# A minibinder for a Streblomastix strix condensin protein

The target is a condensin complex subunit 1 C-terminal domain-containing protein from Streblomastix strix, possibly a single domain of it.

Target sequence: MKECNGLDSIMTLFNANINKESKDLAAISLSHLYRGQEIKDKSHKEIIAYLKTLINDPNEQIKESAKNGLQDLAGNSINKAEIEADGFAIPK

Starting binder, 92 residues: MLRRFRALKRRARRLARRLRRAGLHDLADEAEDFIRVQQRRVEAVLAAGGDEAKLRRIANKLYDIVMFVRILLRHNRRERARARRAGLPPPN

Here is the predicted structure of the unmutated complex.
Amino acid sequence: MKECNGLDSIMTLFNANINKESKDLAAISLSHLYRGQEIKDKSHKEIIAYLKTLINDPNEQIKESAKNGLQDLAGNSINKAEIEADGFAIPK
Amino acid sequence: MLRRFRALKRRARRLARRLRRAGLHDLADEAEDFIRVQQRRVEAVLAAGGDEAKLRRIANKLYDIVMFVRILLRHNRRERARARRAGLPPPN
């Protein structure tokens, strides 16, 4: 029985909400690792919503990484629709 | 920028080996695959004229993964230590 994959472990760390640094990097890494594939439905809305909050983060590295992550996810039309659902403009 | 990308690639490969030694094989597989994808993207950017902004974005994504894997490995060490103190089998 195959149950584990690396993405589930990262999702668990994201949901554990240990500290901001871990949560930020978990969300960012998930966005890069999906490589434009559809995020599984469990937490996809939560990950996308969290990334959106990071595009205004005072840390310039986090802000830039979140923008890049949203751009990566938007390579998939289902993810893009989710990102843009409430009129959100994907940053350039 | 190629020097930064190459240095990050070496760091990421080293971290992927550490993930595998820690028993986190699915994460190591994801990291190695991510490195290969980014290498292909760098090659494509260079063939198209070597746009520095595009190269920087690729390197920044690899940086994000490097930083996150370091956090994952630190967390894994802490959880293994906790399990040992409690007399429990190691987590994976």

The site on the target has a hydrophobic patch, including Ile10, Leu13, Leu25, Ile28 and Leu33. Around it lie His32, a polar stretch with Gln61, Ser65, Asn68 and Asp72, and loops carrying Glu3 to Asn5 and Tyr34 to Arg35. The binder faces it with helices 2 and 3.

None of these binders has been made or tested, and all structures and binding effects are computed predictions. Each variant is built from the running best and compared with it, beginning with the starting design.

## The borders of the hydrophobic patch

Q: True or false: with Met67 to Tyr in helix 3, the binder is predicted to bind less well than the running best.

A: True, and by a wide margin. Met67 only grazes the target's Leu25, whereas Tyr packs against it and hydrogen-bonds to the target's Glu21. These contacts do not explain the loss, though a rigid ring may be hard to accommodate here. Met67 stays.

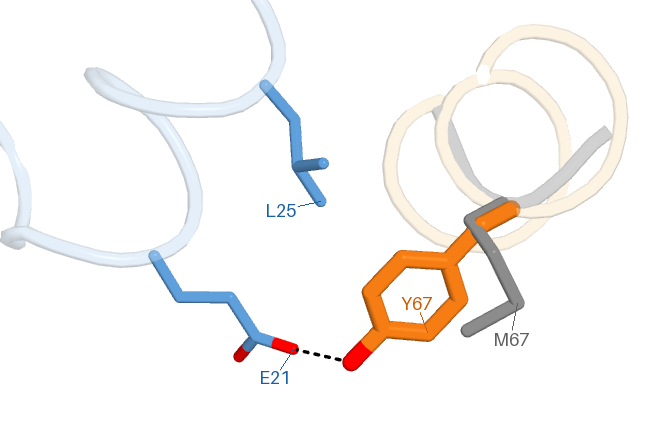
Met67 to Tyr beside the target's Glu21 and Leu25, with the old side chain gray, the new one orange and target residues blue. In every panel, a dashed line is a polar contact in that particular model; the text goes by what most predictions agree on, which may be fewer bonds.

Q: In brief, what is the expected effect of Glu30 to Asp in helix 2?

A: It is expected to enhance binding. Glu30 hardly reaches the target's Leu33, while Asp packs against the target's Tyr34 and hydrogen-bonds to it. One methylene shorter, it probably holds its carboxylate at a better distance. Binder Met67 also settles against the target's Leu25 as binder Ile71 leaves it. Asp30 joins the running best.

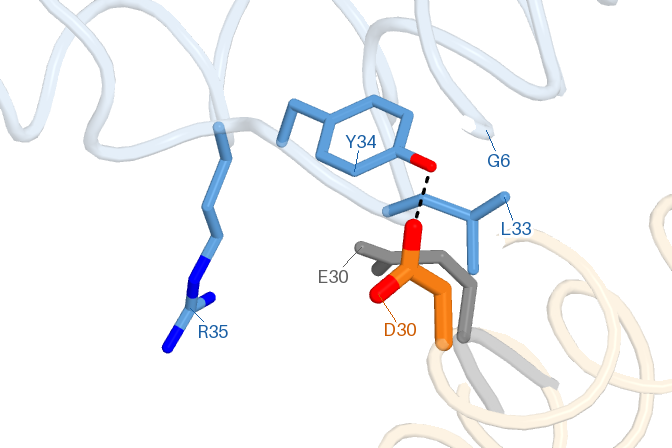
Glu30 to Asp with the target's Gly6, Leu33, Tyr34 and Arg35.

Q: Is His75 to Trp in helix 3 predicted to improve binding, or is it a liability?

A: Neither; it is predicted to be neutral. Trp keeps the histidine's packing on the target's Leu13 and Ile18 and adds Thr12. This edge seems to have room for a larger ring without rewarding it, and His75 stays.

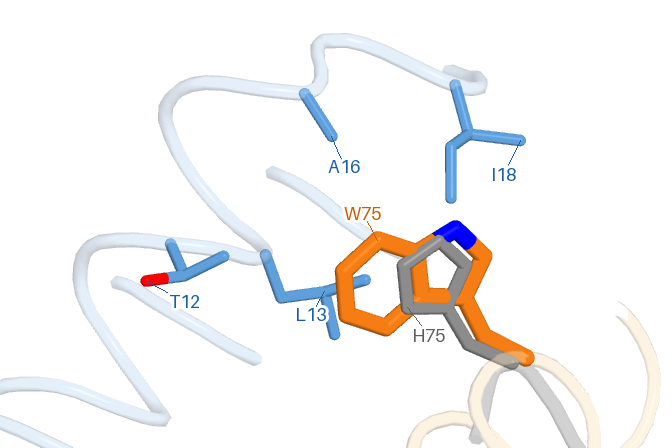
His75 to Trp with the target's Thr12, Leu13, Ala16 and Ile18.

## The polar side of helix 3

Q: A quick check on Lys61 to Leu: predicted gain, loss or wash?

A: A large predicted loss. Lys61 lies against the target's His32 and forms a salt bridge with its Asp72. With Leu, no reliable bound arrangement emerges, so new contacts cannot be described. Removing the positive charge is a likely cause, and Lys61 stays.

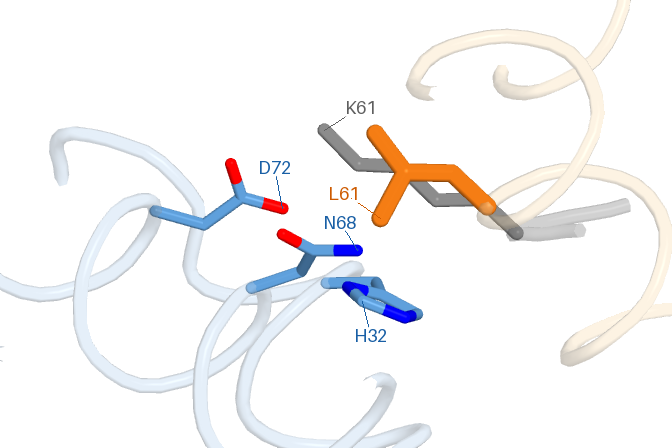
Lys61 to Leu with the target's His32, Asn68 and Asp72.

Q: Would you expect Asp64 to Ala to help the binder engage the target?

A: No, it should hinder engagement. Asp64 packs on the target's Ile28 and His32 and hydrogen-bonds to His32 and Ser65. Ala only brushes Leu25, Ile28, Ser29 and His32 on the target. A methyl group cannot replace those hydrogen bonds, which probably accounts for the decline. Asp64 stays.

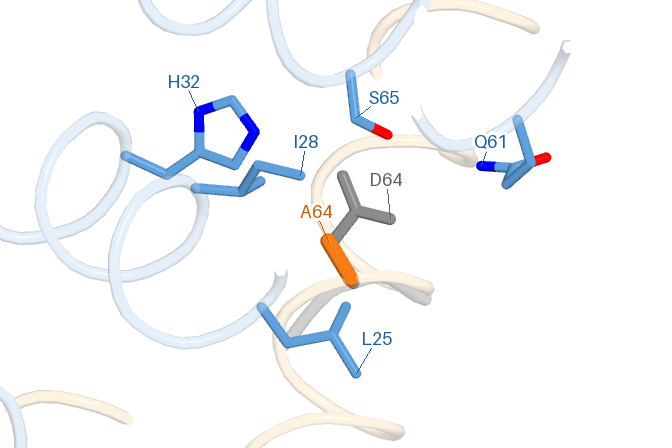
Asp64 to Ala with the target's Leu25, Ile28, His32, Gln61 and Ser65.

Q: True or false: with Tyr63 to Arg, predicted binding falls below that of the running best.

A: False; it is predicted to bind better. Both side chains pack against the target's Gln61, but Arg also hydrogen-bonds to its Ser65. A long, flexible hydrogen-bond donor appears to suit this polar stretch. Arg63 is carried forward alongside Asp30.

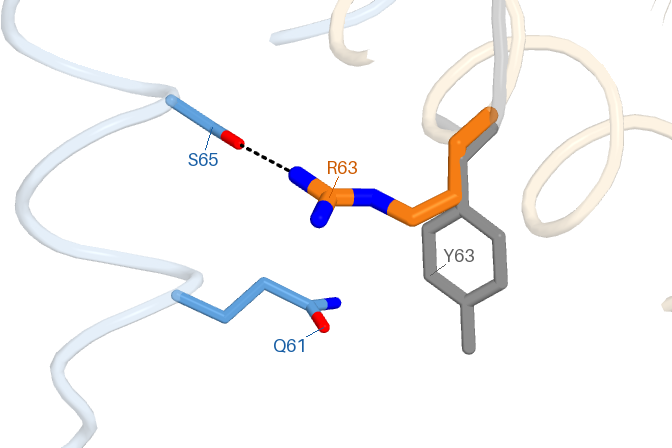
Tyr63 to Arg with the target's Gln61 and Ser65.

Q: Briefly, what effect should Lys61 to Phe have on binding?

A: It is expected to diminish binding sharply. Phe packs against the target's His32, Asn68 and Asp72 but cannot form the lysine's salt bridge. Together with the Leu result, this suggests that hydrophobic bulk is no substitute for the charge. Lys61 stays.

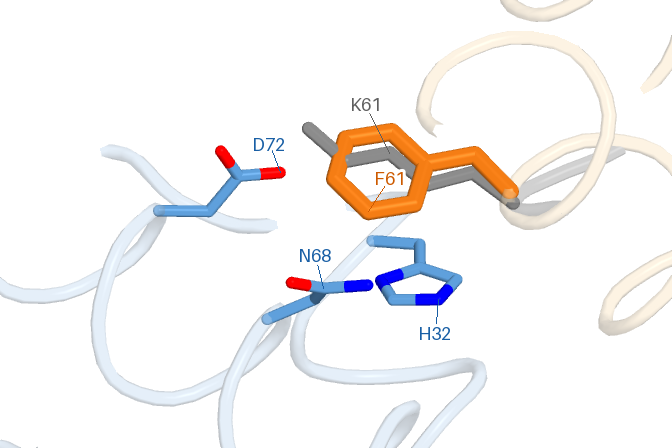
Lys61 to Phe with the target's His32, Asn68 and Asp72.

Q: Are Phe34 to Leu in helix 2 and Asp64 to Glu, made together, a predicted improvement or a liability?

A: A serious predicted liability. In the running best, Phe34 packs on the target's His32 and Leu33, and Asp64 hydrogen-bonds to its His32 and Ser65. The variant has no dependable docked structure. Shrinking the ring or lengthening the acid could each disturb the fit around His32, but their effects cannot be separated. Neither is kept.

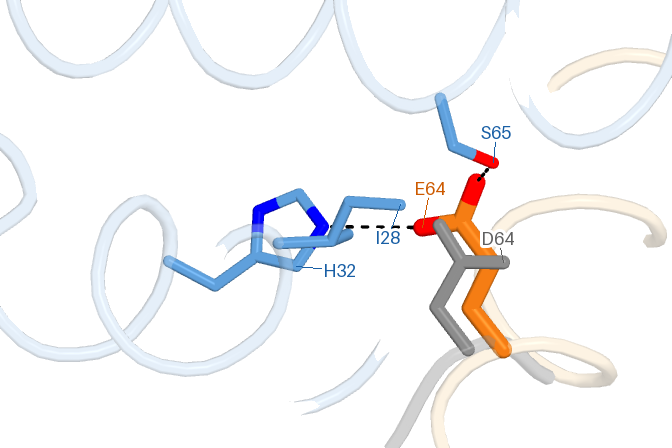
Asp64 to Glu with the target's Ile28, His32 and Ser65.

## Helix 2 and the target's loops

Q: Is Asp33 to Glu a predicted gain, loss or wash?

A: A predicted wash. Neither acid makes steady contact with the target, so the extra length probably changes little at the interface. The binder keeps Asp33.

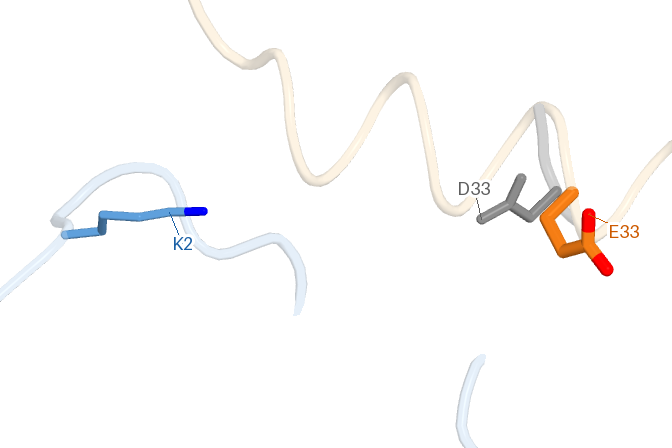
Asp33 to Glu with the target's Lys2.

Q: Would you expect Asp26 to Leu to help engagement?

A: No, predicted engagement is essentially unaffected. Asp26 packs on the target's Asn5, and Leu touches both Asn5 and Glu3. Binder Lys61 also comes near the target's like-charged Arg35. The acid at position 26 seems dispensable, but Leu brings no advantage and is not kept.

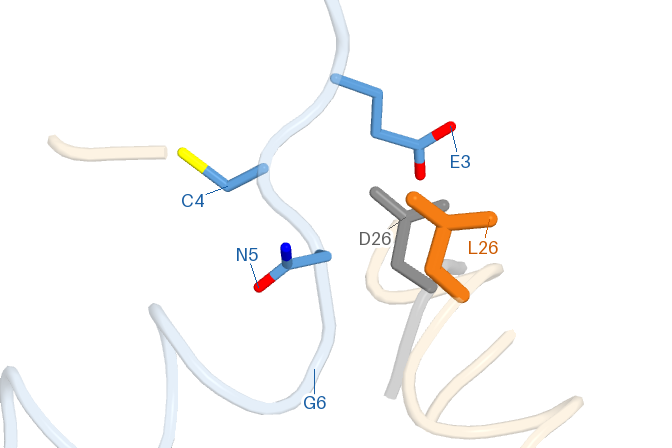
Asp26 to Leu with the target's Glu3, Cys4, Asn5 and Gly6.

Q: True or false: with Asp26 to Ser and, in helix 3, Arg57 to Leu, the binder is predicted to bind less well.

A: False; it is predicted to bind about as well. Ser keeps the contact with the target's Asn5, makes a backbone hydrogen bond with Glu3 and bonds to the backbone of Gly6. Leu57 packs on the target's Asn68, as Arg did. The new bonds bring no net benefit in this pairing, and neither mutation is kept.

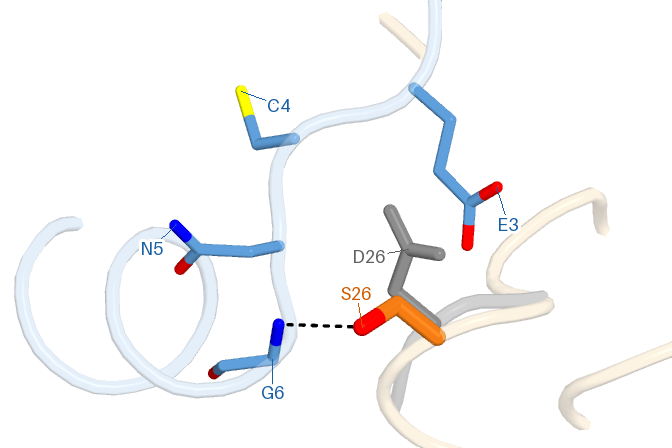
Asp26 to Ser with the target's Glu3, Cys4, Asn5 and Gly6.

Q: What is the expected effect of Asp33 to Pro?

A: It is expected to have no real effect. Like Asp, Pro has no lasting contact with the target. Proline often disrupts helices, so this tolerance deserves caution. Asp33 stays.

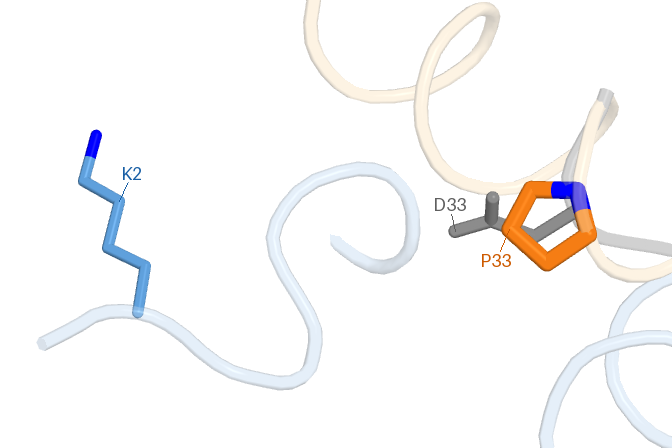
Asp33 to Pro with the target's Lys2.

Q: Does Asp30 to Trp improve predicted binding, or is it a liability?

A: It is a major predicted liability. Asp30 hydrogen-bonds to the target's Tyr34 and, in the current model, its Gly6 backbone. Trp gives up both bonds and packs on the target's Asn5, Ile10 and Leu33. Binder Phe34 and Ile65 lose their hold on that Leu33, and binder His75 leaves the target's Leu13. Although other contacts form, the bulky ring appears to displace useful packing. Asp30 stays.

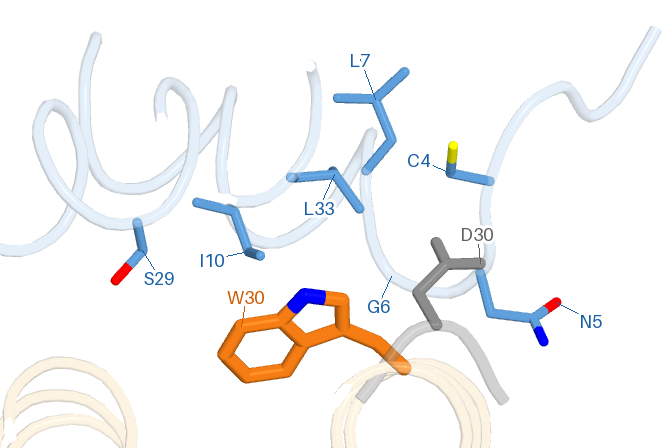
Asp30 to Trp with the target's Asn5, Gly6, Ile10 and Leu33.

Q: A quick check on Asp33 to Tyr: gain, loss or wash in the prediction?

A: A predicted wash. Even this large ring finds no steady partner on the target. With Glu and Pro also neutral, binder position 33 appears to lie outside the working interface. Asp33 stays.

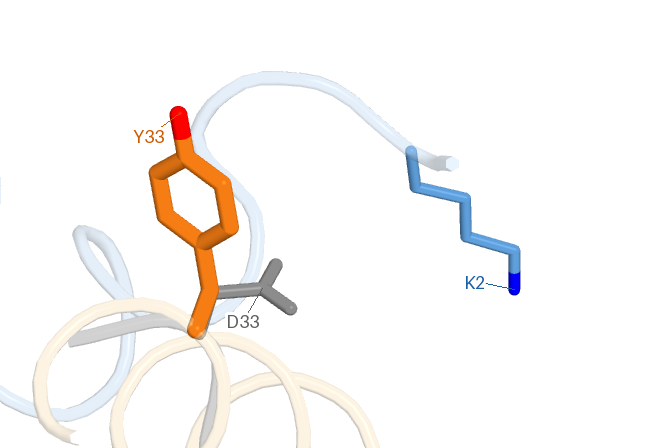
Asp33 to Tyr with the target's Lys2.

Q: Would you expect Asp30 to Glu, combined with Arg63 to His in helix 3, to help?

A: No, the pair should hinder engagement greatly. Glu30 loses the hydrogen bonds to the target's Tyr34 and Gly6, only skimming Gly6 and Leu7. His63 hydrogen-bonds to the target's Gln61 but drops the bond to Ser65. The earlier comparison of Glu with Asp suggests that position 30 contributes, though the share of each mutation is unknown. Both are discarded.

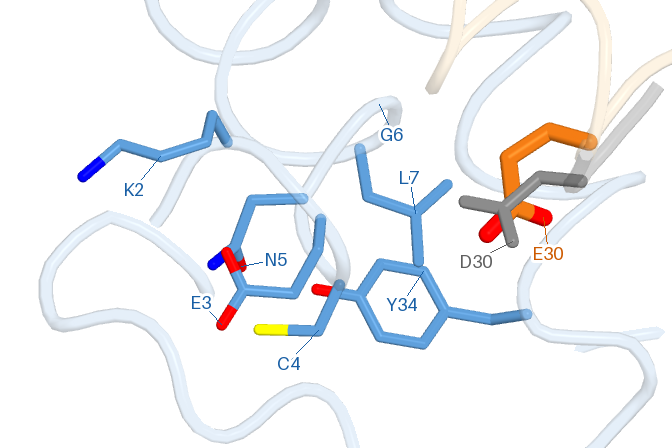
Asp30 to Glu with the target's Gly6, Leu7 and Tyr34.

Q: True or false: with Asp29 to Glu, the binder is predicted to fall behind the running best.

A: False; it is predicted to bind about as well. Neither side chain touches the target consistently, which probably explains why length matters so little here, unlike at neighboring position 30. The binder keeps Asp29.

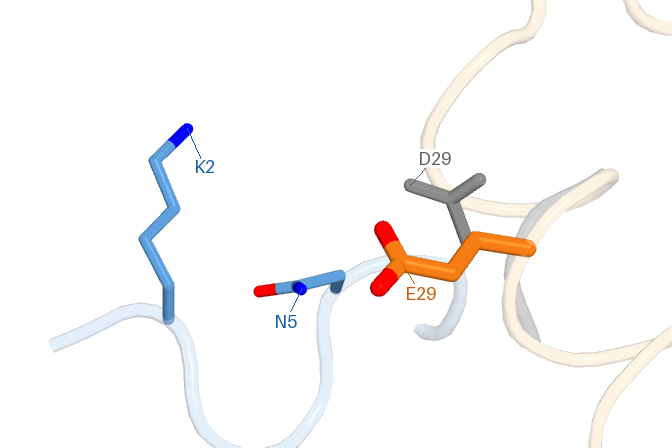
Asp29 to Glu with the target's Lys2 and Asn5.

## The hydrophobic patch and the N-terminal loop

Q: In short, what effect is expected from Met67 to Arg in helix 3?

A: It is expected to make little difference. Arg preserves the methionine's packing on the target's Leu25 and adds a hydrogen bond to its Gln61. Set beside the Tyr result, this suggests that a flexible, unbranched chain matters more than an extra hydrogen bond. Met67 stays.

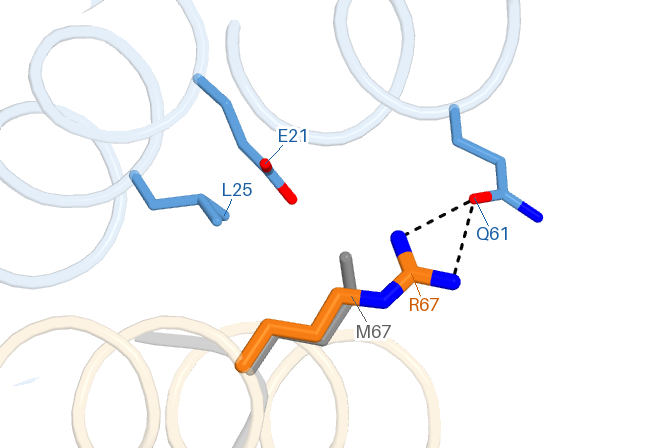
Met67 to Arg with the target's Glu21, Leu25 and Gln61.

Q: Are Asp26 to Gly in helix 2 and Phe68 to Met in helix 3, together, a predicted improvement or a liability?

A: They improve predicted binding. Gly gives up packing on the target's Asn5 and lightly touches Cys4 and Gly6. Met keeps the ring's contacts with the target's Ile10, Leu13, Leu25 and Ser29, losing Ala26. Binder Ile71 now reaches the target's Leu13 and binder Leu72 its Ser9, although binder Lys61 nears the target's like-charged Arg35. Smaller side chains may let the helices settle closer, but neither mutation can be credited alone. Both join the running best.

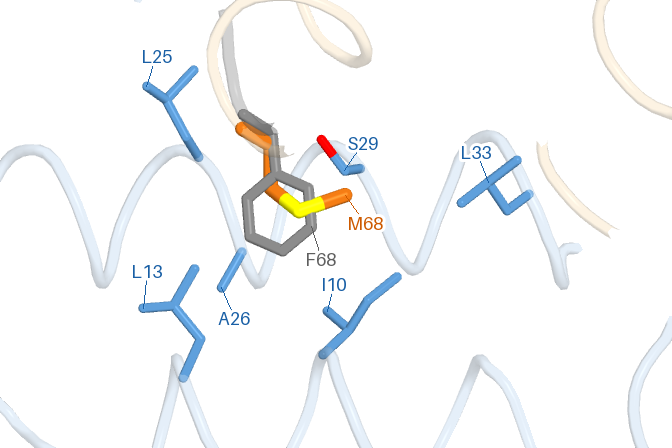
Phe68 to Met with the target's Ile10, Leu13, Leu25, Ala26 and Ser29.

Q: Is Gly26 to Lys a predicted gain, loss or wash?

A: A large predicted loss. Lys packs on the target's Asn5, where Gly only brushed the nearby residues. Binder Asp30 loses both its packing and its hydrogen bond with the target's Tyr34, and binder Ile65 leaves the target's His32. Leu was tolerated here in an earlier background, so size alone is an incomplete explanation. The long, positive chain may shift helix 2 and unseat Asp30. Gly26 stays.

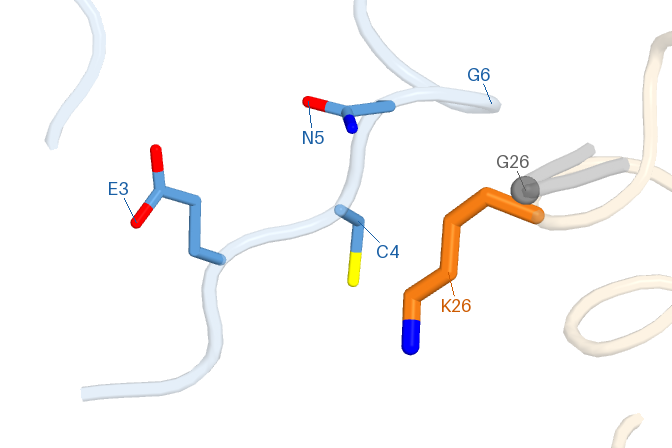
Gly26 to Lys with the target's Glu3, Cys4, Asn5 and Gly6.

## The whole interface

The best design overall carries Asp26 to Gly, Glu30 to Asp, Tyr63 to Arg and Phe68 to Met. It is predicted to bind far better than the starting design, and its interface is modelled with confidence.

Final binder: MLRRFRALKRRARRLARRLRRAGLHGLADDAEDFIRVQQRRVEAVLAAGGDEAKLRRIANKLRDIVMMVRILLRHNRRERARARRAGLPPPN

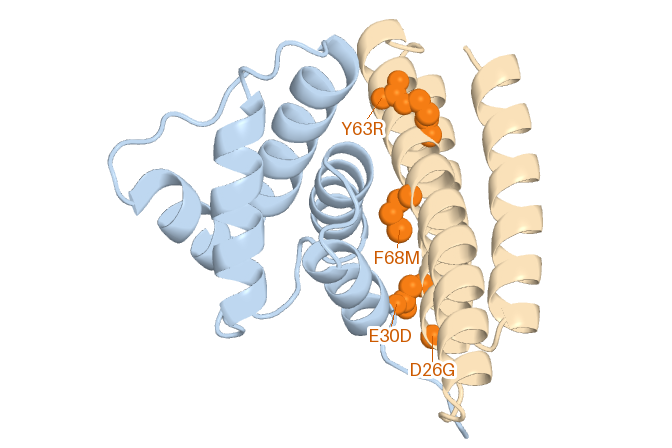
The final complex, with the target pale blue, the binder pale orange and side chains that differ from the start as orange spheres.

The predictions favor a hydrophobic center with well-placed polar groups around it. Binder Leu27, Phe34, Ile65, Met68, Ile71 and Leu72 cover the patch around the target's Ile10, Leu13, Leu25 and Leu33, though none is varied on its own. Binder position 67 seems to suit a flexible chain, Met or Arg, against the target's Leu25.

The clearest preferences are polar. The predictions favor binder Asp30 for the target's Tyr34, Lys61 for its Asp72, Arg63 for its Gln61 and Ser65, and Asp64 for its His32 and Ser65. Gly26 is favored in combination with Met68, while binder positions 29, 33 and 75 tolerate the substitutions tried.

On the binder, the predictions argue against hydrophobic replacements for Lys61, Ala at 64, Glu or Trp at 30, Tyr at 67, Lys at 26, and Leu34 paired with Glu64. They give little reward for added contacts alone, especially when an existing salt bridge or hydrogen bond is the price.